The target is a bacterial DUF4326 domain-containing protein, with this sequence: MIKIIKINKYKRLVNEYYIGRNFGNLEGSVLGNKFKINRDGDRKEVIEKYRKWLWKEVKKKEGKVWNELMMLVKEVKAGKDIYLSCWCKPLECHGDVIKSCIEWLIKEGH

The starting binder is a nanobody (VHH), numbered sequentially along its chain: QVQLVESGGGLVQAEGSLRLSCLVSGDISFYGNPGWYRQAPGKQREFVARIDHDDIISYADSVRGRFTISKDNSKKTLYLQMGSLQPEDTAVYYCRLKSIRAYWGQGTQVTVSS

The predicted pose of the binder on its target:
Amino acid sequence: MIKIIKINKYKRLVNEYYIGRNFGNLEGSVLGNKFKINRDGDRKEVIEKYRKWLWKEVKKKEGKVWNELMMLVKEVKAGKDIYLSCWCKPLECHGDVIKSCIEWLIKEGH
Amino acid sequence: QVQLVESGGGLVQAEGSLRLSCLVSGDISFYGNPGWYRQAPGKQREFVARIDHDDIISYADSVRGRFTISKDNSKKTLYLQMGSLQPEDTAVYYCRLKSIRAYWGQGTQVTVSS
Repeated sequence: MIKIIKINKYKRLVNEYYIGRNFGNLEGSVLGNKFKINRDGDRKEVIEKYRKWLWKEVKKKEGKVWNELMMLVKEVKAGKDIYLSCWCKPLECHGDVIKSCIEWLIKEGH
Repeated sequence: QVQLVESGGGLVQAEGSLRLSCLVSGDISFYGNPGWYRQAPGKQREFVARIDHDDIISYADSVRGRFTISKDNSKKTLYLQMGSLQPEDTAVYYCRLKSIRAYWGQGTQVTVSS
């Protein structure tokens, strides 16, 4: 199953995958949210922009975003619990969009 | 399966140059955060250079200005051009590709004699 958690950089979990942007020693993810609160809107607007962006990338069925998603889909289909970590929780974040996307991809037979 | 194979290491005199190559093969496309790390005898593995997924390049302070990282996406190959080599650069150099998981090569030995 897929869980979205707040990152604890001092205590990382097994099967935890950071989904944020570059931050200090944390290497940013291809899935990092490119839209920033205030610059690109409020939290809800930013998440909606991220959702639209992610679905455009998914429709390509190729490239770095697609490949990252397919690797996550493979882990979930293997029966693993995966933890997607970001700084936003307990607030809603782009991680919720990624979870929905992976679940949809699995439902569609990917 | 994913394989990373380093080459280009060897013995070189101080102030010399070497070019390392890392060929990435397998089911993964060449898209993560490819980079170079090194481990000297009795020391922890340390970061050397990285190209992130937005093509932003980072170097360890100890190699900045002397080493150049580059890649060729069509050949799935990562490079490290090492110049002005010093005995302190002696180490096993590892290629790493980081996406959701990290993949490591077996390493190539670089030895810099004084």

All complexes described here are computer models, and the binding outcomes drawn from them are predictions rather than measurements.

## Trial 1: position 33

Changing N to S at position 33, in CDR1, leaves predicted affinity essentially unchanged. The binder's N33 hydrogen-bonds to E27 in a target loop, whereas the shorter serine hardly reaches it. That bond therefore seems dispensable on its own. The starting design remains the template, the best design so far and the basis for the next trial.

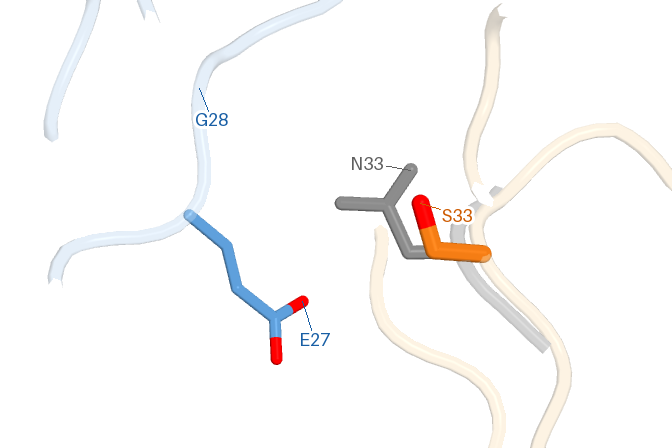
N to S at position 33 beside target E27 and G28, with the old side chain in gray, the new one in orange and target residues in blue. Throughout, dashed lines are the polar contacts of just the one model drawn; only those that persist from model to model count as bonds in the text.

## Trial 2: positions 33 and 53

With N to H at position 33 and H to W at position 53, the design ranks worse. In the template, CDR2's H53 lies against the target's G28, S29 and V30 and hydrogen-bonds to that loop's backbone, while N33 bonds to target E27. Larger rings may crowd the loop, but the variant cannot be placed reliably and neither change can be singled out. Both are dropped.

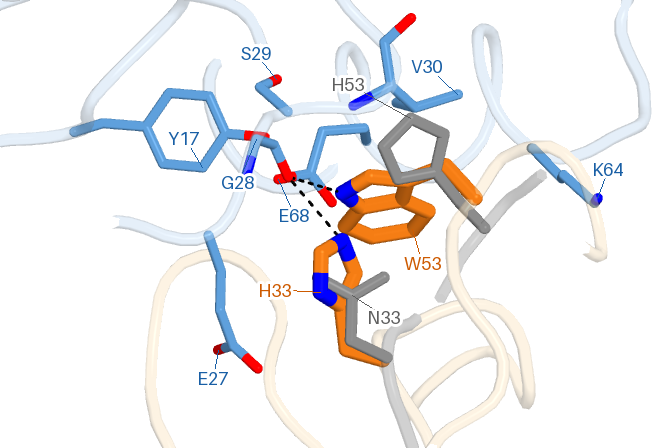
N to H at position 33 and H to W at position 53, near target E27 to V30.

## Trial 3: positions 50 and 99

R to E at position 50, together with S to E at position 99, sends computed binding sharply down. CDR2's R50 forms a salt bridge with target E27, and CDR3's S99 grazes target E68 and M71. The variant has no dependable binding geometry, plausibly because each new carboxylate would face a target glutamate. The template stays.

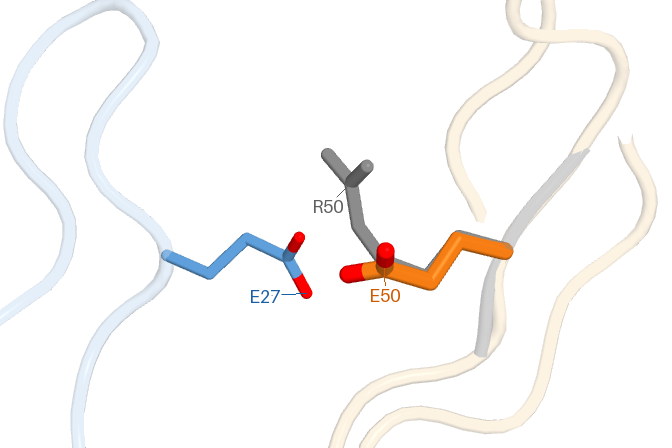
R to E at position 50, overlaid on the template's pose beside target E27.

## Trial 4: positions 33, 100 and 103

The combination of N to S at position 33, I to H at position 100 and Y to L at position 103 ranks far worse. The template's I100 nestles among target Y17, on a strand, and the helical E68, M71 and L72; its Y103 also rests on M71. No convincing complex emerges for the variant. Since serine at 33 is tolerated alone, suspicion falls on the CDR3 changes, which may disturb this largely nonpolar packing. None is kept.

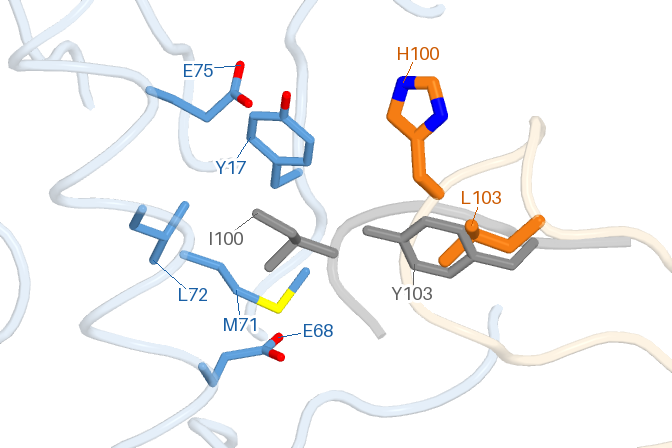
I to H at position 100 and Y to L at position 103, overlaid on the template's pose near target Y17, M71 and L72.

## Trial 5: positions 31 and 103

Predicted affinity increases with Y to H at position 31 and Y to F at position 103. Like the tyrosine it replaces, CDR1's H31 lies against target K64 and N67, but it also touches E68 and hydrogen-bonds to it. F103 retains the contact with target M71, which needs no hydroxyl. The new bond is a plausible source of the gain, although the changes are not tested separately. Both enter the template.

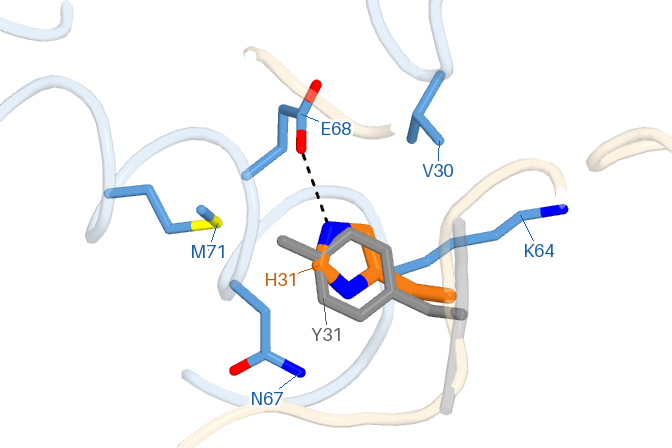
Y to H at position 31, with target K64, N67 and E68.

## Trial 6: positions 27 and 54

Pairing D to N at position 27 with D to W at position 54 is predicted to impair binding severely. The binder's D27 only brushes target K74, and its D54 only brushes target K34 and K64. Such light contacts do not readily explain why the variant finds no reliable fit, though losing negative charge near lysines and adding bulk could both contribute. The aspartates are retained.

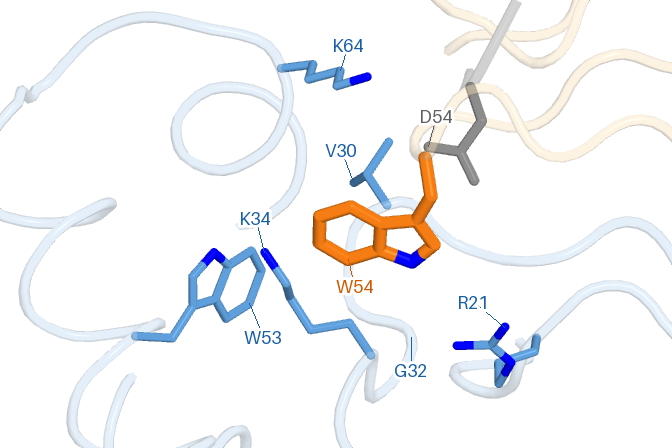
D to W at position 54, near target K34, W53 and K64.

## Trial 7: positions 53 and 100

The modelled interface deteriorates with H to S at position 53 and I to F at position 100. The binder's S53 touches only target V30, giving up histidine's hydrogen bonds and its packing on G28 and S29. F100 keeps the isoleucine's contacts and extends to target E75. Elsewhere, binder N33 loses its bond to target E27, while binder D55 and K71 approach target K64, bringing attraction and repulsion respectively. The weakened hold on the loop may be responsible, but this is not isolated. Neither change is kept.

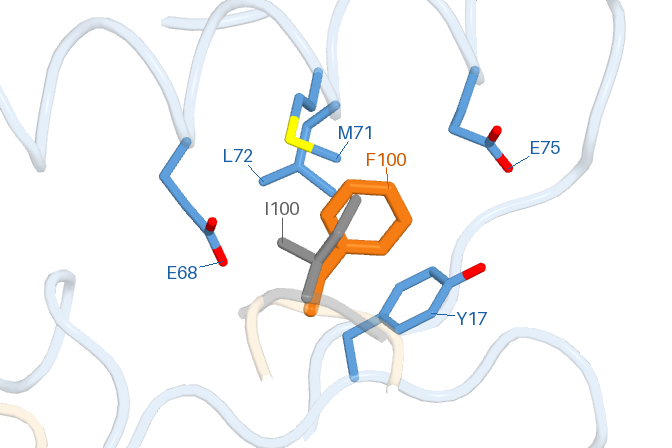
I to F at position 100, among target Y17, E68, M71, L72 and E75.

## Trial 8: position 31

On its own, H to N at position 31 lowers computed binding. Asparagine keeps the contact with target K64 but loses N67 and E68, including the hydrogen bond. Polarity alone is evidently insufficient, and the reach and flat face of the histidine ring probably suit this helix better. H31 stays.

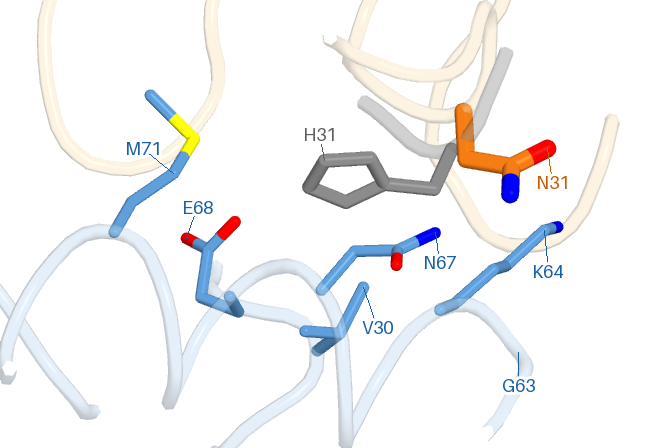
H to N at position 31, beside target K64, N67 and E68.

## Trial 9: positions 29 and 31

A variant carrying S to D at position 29 and H to Y at position 31 ranks worse. The binder's S29 hydrogen-bonds to target N67, which aspartate merely skims. Tyrosine lies on target N67 and M71 without bonding to E68. Binder I28 also leaves target M71, and binder H53 loses its bond to the backbone of target G28. The result fits a preference for histidine at 31, though D29 may share the cost. The template is unchanged.

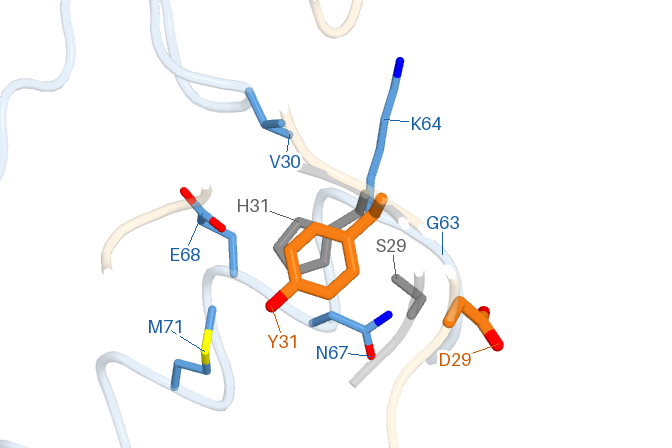
S to D at position 29 and H to Y at position 31, near target K64, N67, E68 and M71.

## Trial 10: position 28

I to T at position 28 makes no appreciable difference to predicted affinity. The isoleucine rests on target M71, whereas threonine makes no lasting contact. Binder H31 now touches M71, perhaps compensating, while binder H53 loses its bond to target G28. Position 28 appears peripheral, and the template keeps isoleucine.

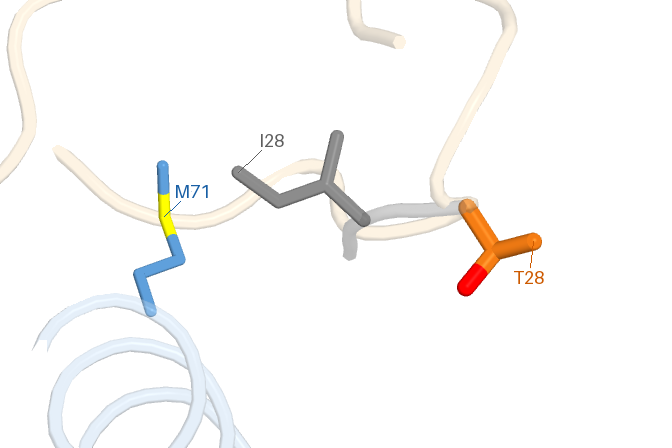
I to T at position 28, next to target M71.

## Trial 11: positions 100 and 101

Computed binding falls steeply with I to K at position 100 and R to I at position 101. In the template, I100 covers the patch around target M71 and L72, and R101 lightly touches target Y17 and E75. The variant's placement is uncertain. Burying a charged lysine in that patch would probably be costly, and removing the arginine may add to the loss. Both changes are discarded.

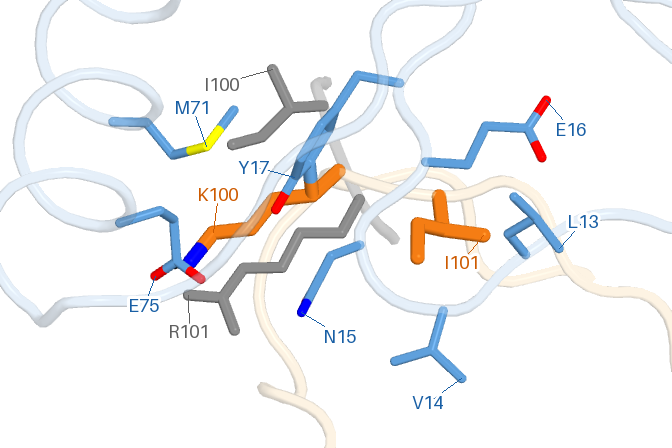
I to K at position 100 and R to I at position 101, near target Y17, M71 and E75.

## Trial 12: position 52

The single change D to V at position 52 ranks far worse. CDR2's D52 hydrogen-bonds to target N22, which a valine side chain cannot do, and the variant yields no trustworthy complex. The aspartate may also help shape CDR2 beside H53. It remains in the template.

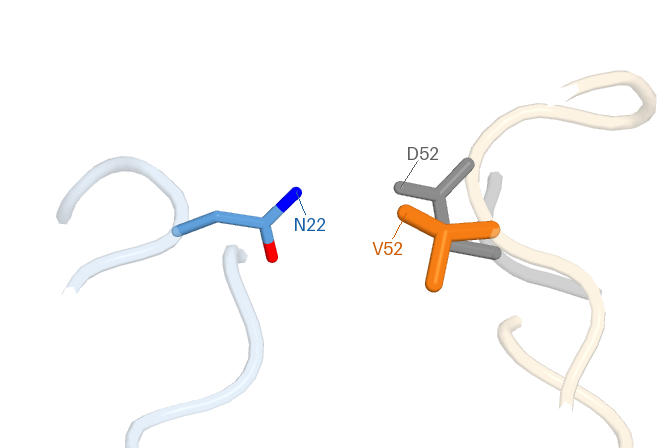
D to V at position 52, overlaid on the template's pose beside target N22.

## Trial 13: position 99

S to T at position 99 is predicted to improve binding. Serine sits at the fringe of target E68 and M71, whereas threonine settles against M71. Its extra methyl group likely extends the nonpolar contact next to binder I100 without adding charge. T99 joins the template.

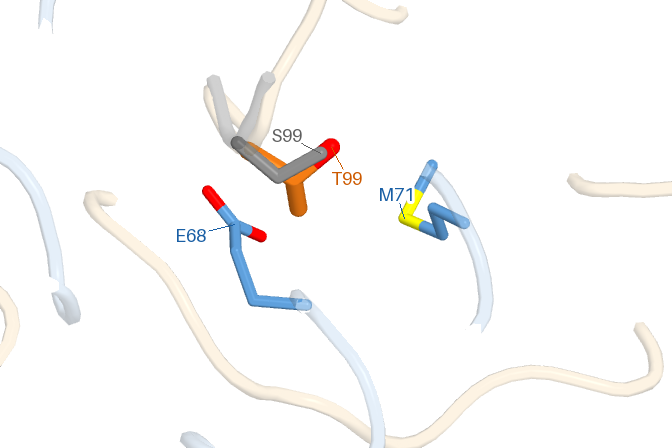
S to T at position 99, with target E68 and M71.

## Trial 14: positions 34, 58 and 96

With P to K at position 34, S to T at position 58 and R to K at position 96, the modelled interface improves. Positions 34 and 58 make no persistent target contact before or after, and CDR3's K96 preserves the arginine's salt bridge with target E27. Elsewhere, binder K98 gains contact with E27, and binder H31 with target E68. A subtle adjustment of the loops is possible, but the contacts do not identify which change matters. All three are carried forward.

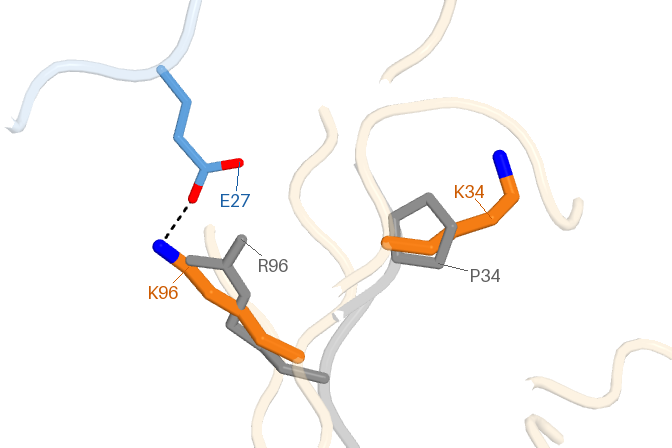
P to K at position 34 and R to K at position 96, shown with target E27.

## Trial 15: position 100

Predicted affinity decreases greatly with I to S at position 100. Serine still touches target Y17, keeps the backbone hydrogen bond to E68 and adds another bond to it. However, packing against E68, M71 and L72 disappears, and binder H31 no longer packs against E68 either. An added polar bond apparently cannot replace nonpolar coverage here, so I100 is retained.

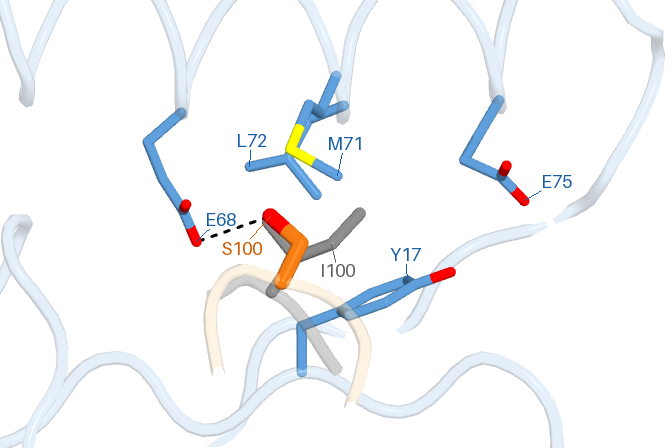
I to S at position 100, among target Y17, E68, M71 and L72.

## Trial 16: positions 27, 54 and 101

Together, D to N at position 27, D to K at position 54 and R to E at position 101 send computed binding far down. In the current template, D54 forms a salt bridge with target K64, and R101 forms one with E75 and hydrogen-bonds to Y17, despite lying near K80. Binder D27 scarcely meets target K74. The variant has no well-defined fit, plausibly because reversing these charges turns attraction into repulsion. The template stands.

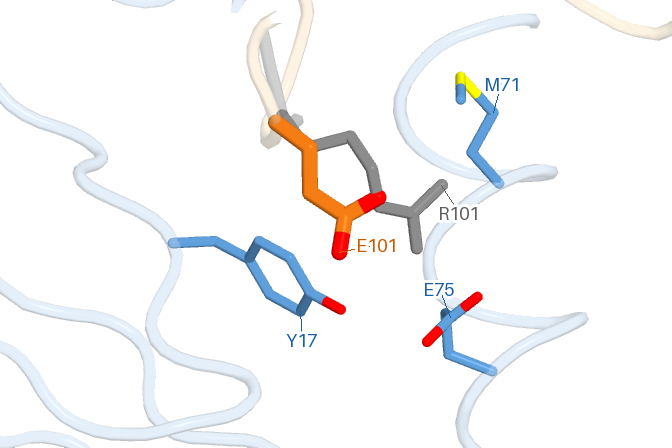
R to E at position 101, overlaid on the template's pose near target Y17, M71 and E75.

## The final design and what the predictions favor

The best design combines the changes from trials 5, 13 and 14. It ranks far better than the start, and its modelled interface is moderately confident.

Its sequence is: QVQLVESGGGLVQAEGSLRLSCLVSGDISFHGNKGWYRQAPGKQREFVARIDHDDIITYADSVRGRFTISKDNSKKTLYLQMGSLQPEDTAVYYCKLKTIRAFWGQGTQVTVSS

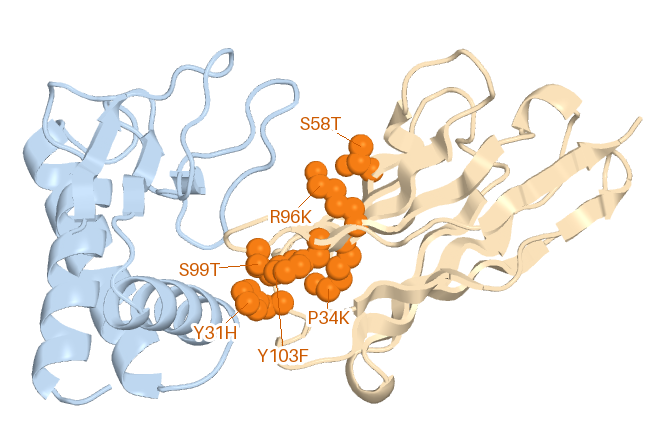
The final complex, with the target in pale blue, the binder in pale orange and side chains that differ from the start as orange spheres.

The predictions favor nonpolar coverage of target Y17, M71 and L72, supplied by isoleucine at binder position 100 and supported by T99 and F103 against M71. Around this core, they favor histidine at 31 to bond with target E68, aspartate at 52, and histidine at 53 against the target loop near V30. The preferred designs also complement the target's charges, with R50 and K96 by E27, D54 by K64, and R101 by E75.

Binder positions 28 and 33 tolerate the smaller polar residues tried there. Serine at 100, asparagine at 31 and valine at 52 are each disfavored on their own. Evidence from combined changes further argues against burying charge at 100, enlarging the residues at 53 or 54, and placing like charges opposite the target's glutamates and lysines.